# Mutating a nanobody against an archaeal VapC9 protein

The target is a VapC9 PIN-like domain-containing protein from Archaea.

Target sequence: MTLILPDTNILLWPFNGGPDIVEELSQLLPQSQIEIADCVLRELKLLTIPEAKAALSLFKTFPIHNLGEGSADDLLFNAANNGAVIVTNDAELIKRLKDAKFPVARPRGRYKLELIGWVGVQK

Starting nanobody, numbered sequentially rather than by an antibody scheme: EVQLVESGGGVVQPGGSLRLSCAASGFTVSDYGMYWYRQAAGIERELIASIFRGDFTDYVKSVKGRFTISRDNSENTMYLQMNSLRAEDTGLYYCAKVANPFGSGGFNYRNYKLYWGQGTLVTVSS

All structures and effects described here come from computational prediction of the interface, and none is measured.

## 1. F to T at position 107

In the starting design, which is the first reference, F107 of CDR3 rests against target L12, N16 and I49. The mutation is predicted to be neutral, and the reference is unchanged.

T107 only grazes target N9, and binder Y32 loses contact with target N16. The contacts do not explain why giving up this packing costs so little.

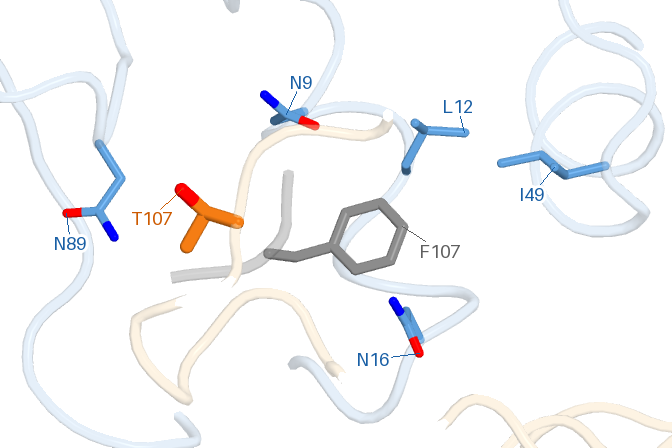
F to T at position 107, with the old side chain in gray, the new one in orange, and target residues including L12, N16 and I49 in blue. Each close-up shows one of several predicted models, with close polar atoms joined by dashes; the text counts only contacts that most of the models share.

## 2. V to N at position 98

Binder V98, in CDR3, lies against target N16. Predicted affinity is higher with asparagine, and this candidate becomes the reference.

N98 forms a hydrogen bond to target E51. Binder Y35, R53 and F56 gain packing against target E51, G17 and F15, respectively, while binder D31 and Y32 lose contacts with the target's N16–G17 segment. The likely benefit is that an amide can donate a hydrogen bond to the glutamate, which valine's side chain cannot.

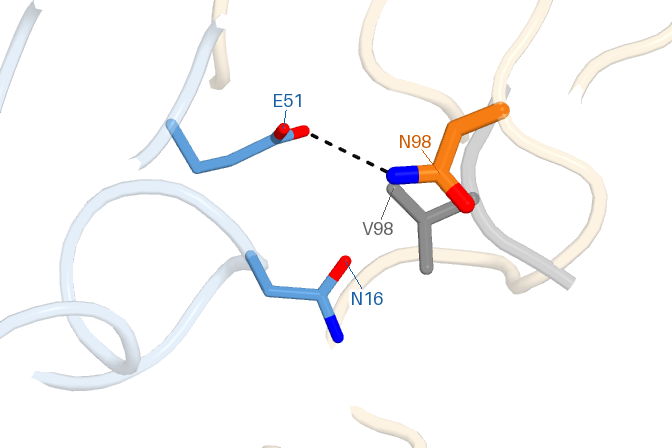
V to N at position 98, with target N16 and E51.

## 3. Positions 100, 102, 106 and 112

This candidate alters CDR3 with N to R at position 100, F to L at 102, G to Y at 106 and Y to D at 112. In the reference, N100 brushes target N16, F102 covers target N16 and G17, and G106 just reaches target W13 and N89. Y112 lies along target I49, P50 and E51 and hydrogen bonds to that glutamate. The combination is a poorer predicted binder and is dropped.

R100 makes a salt bridge with target E51, L102 keeps only target N16, and Y106 makes little contact. D112 still meets target I49 but brings a negative charge close to E51. Repulsion in place of a hydrogen bond may outweigh the new salt bridge, though no mutation is isolated here.

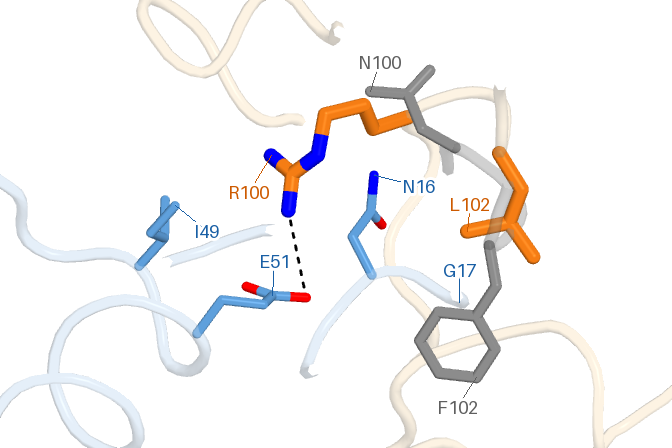
F to L at position 102 and N to R at position 100, with target N16, G17, I49 and E51 and the old binder overlaid on the new pose.

## 4. D to Y at position 58

D58 in CDR2 forms a salt bridge with target K53 and touches target A54. Tyrosine here is predicted to be deleterious, so the reference keeps its aspartate.

The ring spreads over target K53, A54 and S57. However, the salt bridge is gone, and target K53 also loses its hydrogen bond to the backbone of binder Y59 and its contact with binder V60. In this background, the added packing apparently does not repay those losses.

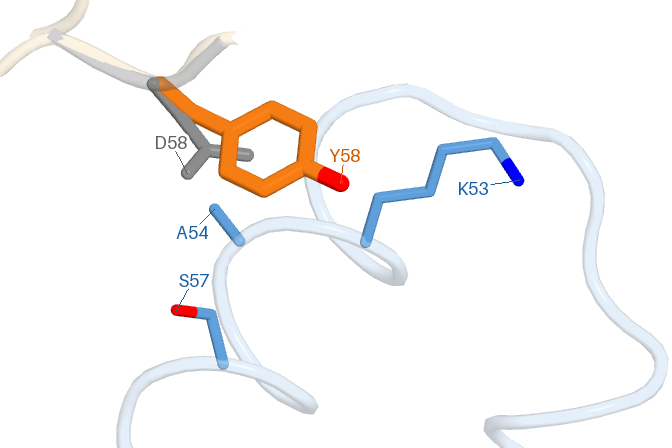
D to Y at position 58, beside target K53, A54 and S57.

## 5. R to N at position 53

R53 in CDR2 lies against target G17 and Y111, hydrogen bonding to the G17 backbone and to Y111. The mutation is predicted to stabilize the complex and joins N98 in the reference.

N53 keeps the interactions with target G17 and gives up those with Y111, so the contacts alone do not explain the gain. One possibility is that a flexible, positively charged side chain is costly to fix in place and strip of water here.

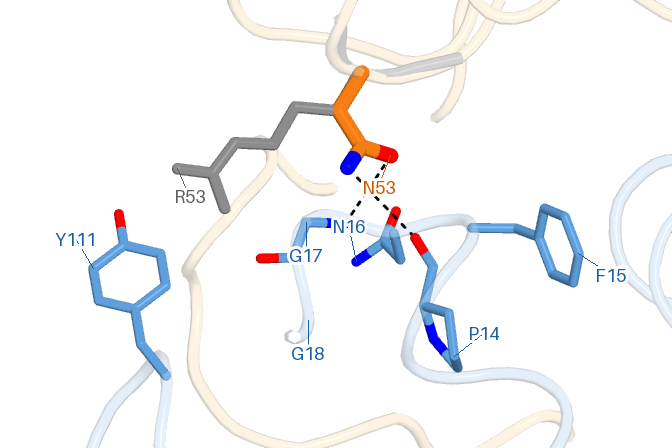
R to N at position 53, with target P14 through G18 and Y111.

## 6. Positions 53, 58, 108 and 109

The mutations are N to H at position 53, D to L at 58, N to Y at 108 and Y to F at 109. Binder N53 bonds to the backbone of target G17, D58 pairs with target K53, and N108 grazes target N9. Y109 sits among target T8, N9, L12 and L47, with a backbone hydrogen bond to N9. Predicted affinity is far lower, and the reference stands.

Neither H53 nor Y108 holds a lasting contact. L58 trades the salt bridge for packing, and F109 reaches only target N9 and L12. The backbone of binder G103 also loses a hydrogen bond to target R110. With losses at several sites, the drop cannot be assigned to one mutation.

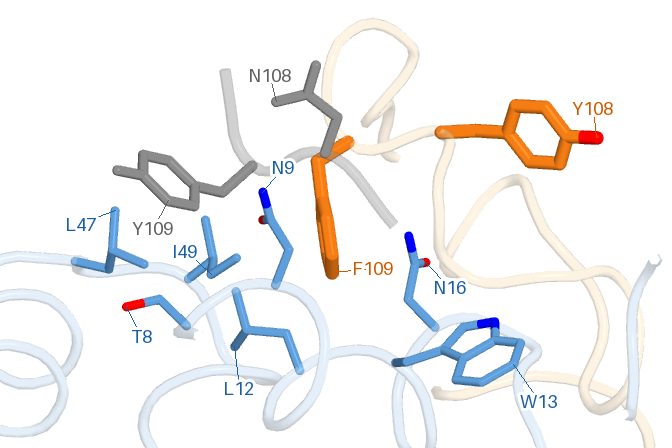
Y to F at position 109 and N to Y at position 108, with target residues including T8, N9, L12 and L47.

## 7. F to K at position 52

F52 in CDR2 fits against a patch formed by target F15, P50, E51 and A54. Lysine is predicted to destabilize the complex severely and is not kept.

The candidate cannot be placed reliably on the target, so its contacts are unknown. The patch is largely nonpolar and probably needs a broad hydrophobic surface, which lysine does not supply even with a glutamate nearby to pair with.

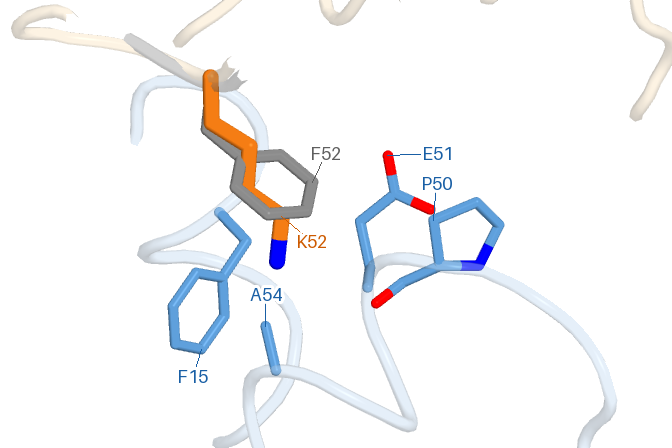
F to K at position 52, with the candidate overlaid on the earlier design's pose beside target F15, P50, E51 and A54.

## 8. P to Y at position 101

P101 in CDR3 makes only glancing contact with target N16. The candidate is a much poorer predicted binder, and proline stays.

Y101 finds no stable partner, and hydrogen bonds disappear between binder N53 and target G17 and between binder G103 and target R110. Proline restricts the backbone, so its value may lie in shaping CDR3 for other residues to reach the target.

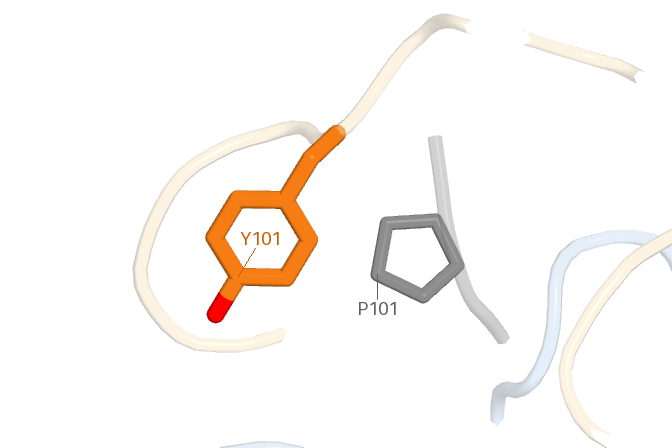
P to Y at position 101, with the old binder overlaid on the new pose and no target residue close enough to draw.

## 9. F to M at position 102

The ring of binder F102 lies over target N16 and G17. Methionine is predicted to be strongly deleterious, leaving the reference as it is.

M102 only skims target N16, G17 and R110. The bond from binder G103 to target R110 is lost again, as is the contact of binder F107 with target W13. A flat, rigid ring probably supports this stretch of CDR3 better than a flexible chain, although both are hydrophobic.

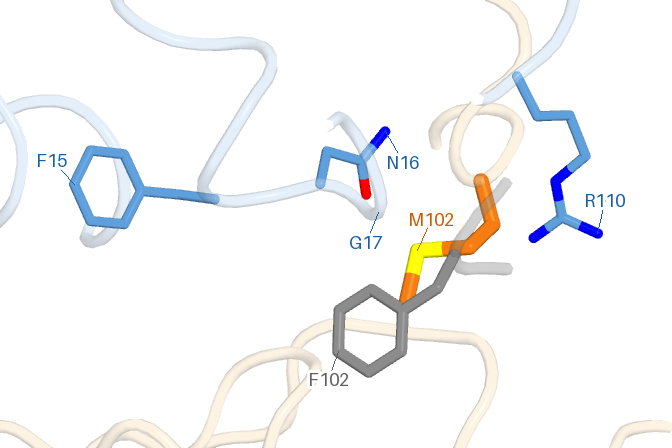
F to M at position 102, near target F15, N16, G17 and R110.

## 10. Positions 58, 98, 106 and 111

This candidate combines D to A at position 58, N to R at 98, G to K at 106 and N to D at 111. Binder D58 pairs with target K53, N98 bonds to target E51, G106 brushes target W13 and N89, and N111 has no persistent contact. Predicted affinity is lower, and none of these mutations is carried forward.

R98 forms a salt bridge with target E51 and a hydrogen bond to target N16. A58 and K106 touch the target only lightly, and D111 stays out of contact. Target K53 loses its interactions with binder positions 58 to 60, and binder G103 loses its bond to target R110. These losses may outweigh the arginine's new bonds, but the effects cannot be separated.

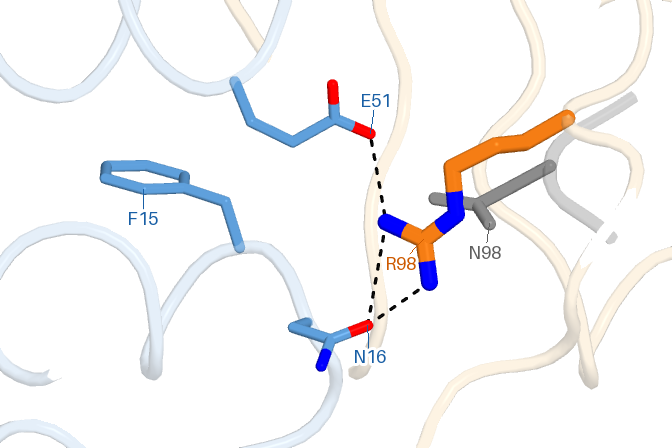
N to R at position 98, with target F15, N16 and E51.

## 11. Positions 53, 54, 58 and 106

Here the mutations are N to Y at position 53, G to R at 54, D to Y at 58 and G to P at 106. Beforehand, binder N53 engages target G17, G54 has no lasting contact, D58 pairs with target K53, and G106 grazes target W13 and N89. Together they are predicted to be beneficial, and the candidate becomes the reference.

Y53 rests on target G17 and makes a backbone-to-backbone hydrogen bond with target F15. R54 finds no steady partner, while Y58 covers target K53, A54 and S57. P106 settles against target W13, N89 and P107, and neighboring binder G105 gains a backbone hydrogen bond to W13.

Proline may both fill space and stiffen the loop, but its share of the gain is untested. Y58 alone is deleterious in candidate 4, so the other mutations presumably either offset its cost or change how it fits.

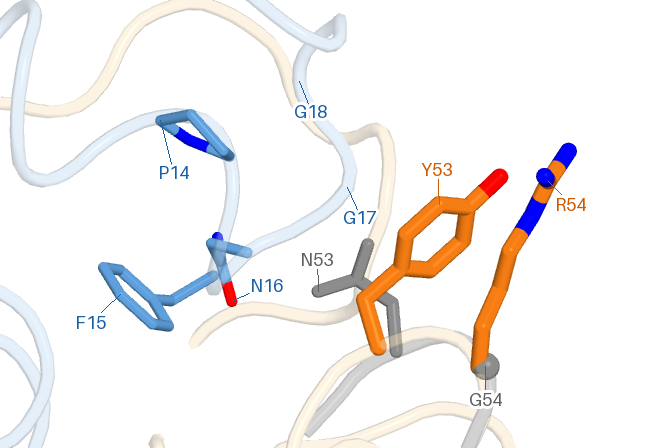
N to Y at position 53 and G to R at position 54, with target P14 through G18.

## 12. Positions 50, 52, 56 and 101

The candidate carries S to Y at position 50, F to V at 52, F to E at 56 and P to S at 101. Binder S50 and P101 lightly touch target P50 and N16, respectively. F52 occupies the patch around target F15 and P50, and F56 also leans on F15. This is a far poorer predicted binder and is set aside.

The nanobody shifts on the target. Y50 meets target P50, but V52 scarcely reaches F15, and E56 and S101 hold no stable contact. Binder Y53 loses its backbone bond to target F15. Removing the aromatic cover from F15 is a plausible cause, although positions 50 and 101 may contribute too.

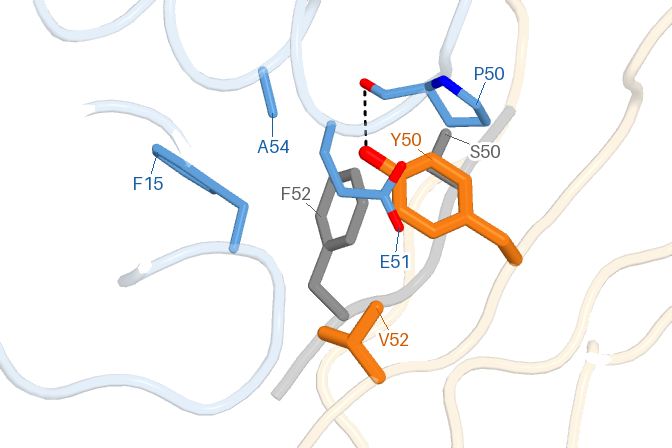
F to V at position 52 and S to Y at position 50, with target F15, P50, E51 and A54.

## 13. F to K at position 52

The mutation from candidate 7 is now made in the newer reference, where F52 still contacts target F15, P50, E51 and A54. Once more predicted affinity is far lower, and phenylalanine is retained.

No reliable arrangement of the complex emerges. The contacts gained in candidate 11 seem unable to compensate for a charge in place of this ring.

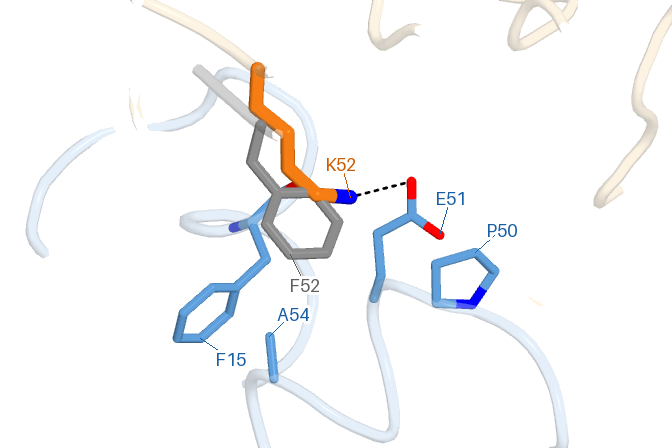
F to K at position 52, with target F15, P50, E51 and A54.

## 14. S to Y at position 50

Binder S50, which just reaches target P50, is now mutated alone. The change is predicted to destabilize the complex greatly, so serine stays.

Y50 presses against target P50 and hydrogen bonds to the backbone of target F15. Meanwhile, binder F52 loses target P50 and E51, and binder Y53 loses its own backbone bond to F15. The larger side chain appears to crowd out interactions worth more than those it adds.

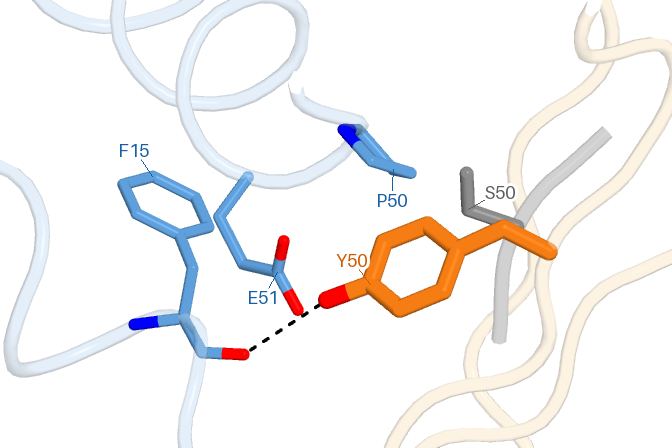
S to Y at position 50, beside target F15, P50 and E51.

## 15. Y to W at position 53

Binder Y53 lies on target G17 and bonds through its backbone to target F15. Predicted affinity is about the same with tryptophan, and the reference keeps tyrosine.

W53 preserves these interactions, and binder P101 gains a backbone hydrogen bond to target N16 without evident benefit. Either ring probably covers the glycine adequately while leaving the backbone free to bond.

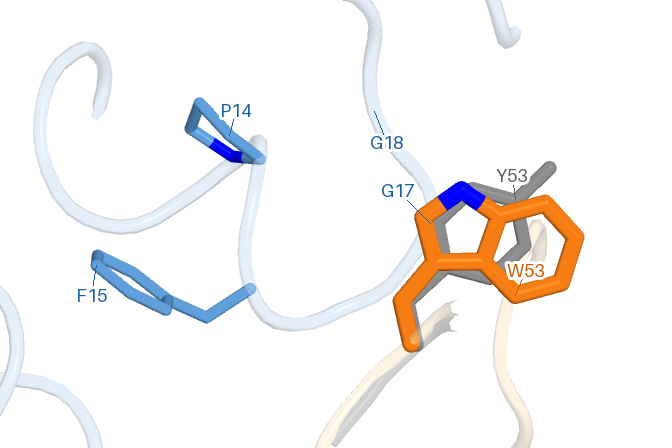
Y to W at position 53, with target P14, F15, G17 and G18.

## The final design and what the predictions favor

Candidate 11 is the best overall, a far better predicted binder than the start, with a confidently modelled interface. It carries R to Y at position 53, G to R at 54, D to Y at 58, V to N at 98 and G to P at 106.

Final sequence: EVQLVESGGGVVQPGGSLRLSCAASGFTVSDYGMYWYRQAAGIERELIASIFYRDFTYYVKSVKGRFTISRDNSENTMYLQMNSLRAEDTGLYYCAKNANPFGSGPFNYRNYKLYWGQGTLVTVSS

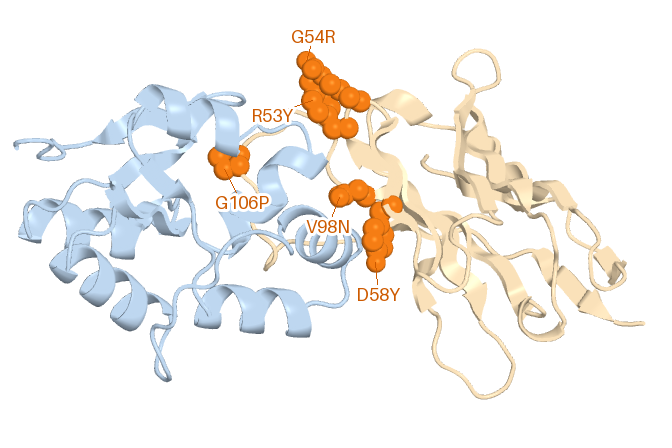
The final complex, with the target in pale blue, the binder in pale orange, and side chains that differ from the start as orange spheres.

The predictions favor aromatic cover for the target's F15, P50 and A54 patch, centered on binder F52 and flanked by F56, with a small residue at position 50 to leave room. Around target E51 they favor neutral hydrogen bond donors, supplied by binder Y35, N98 and Y112. Binder position 53 accepts tyrosine or tryptophan, while Y58 is supported only in combination with other mutations.

In CDR3, they favor proline at 101 and an aromatic ring at 102, both of which seem to help binder G103 bond to target R110. Binder P106 against target W13 and Y109 against target N9 and L12 extend the modelled interface, though neither is tested alone. Binder F107 tolerates threonine despite its broad contacts.

The changes to avoid, by these predictions, are lysine at 52, bulk at 50, and loss of the rigid side chains at 101 and 102. An acidic residue beside target E51 is probably unfavorable too, as is giving up the salt bridge to target K53 without gains elsewhere.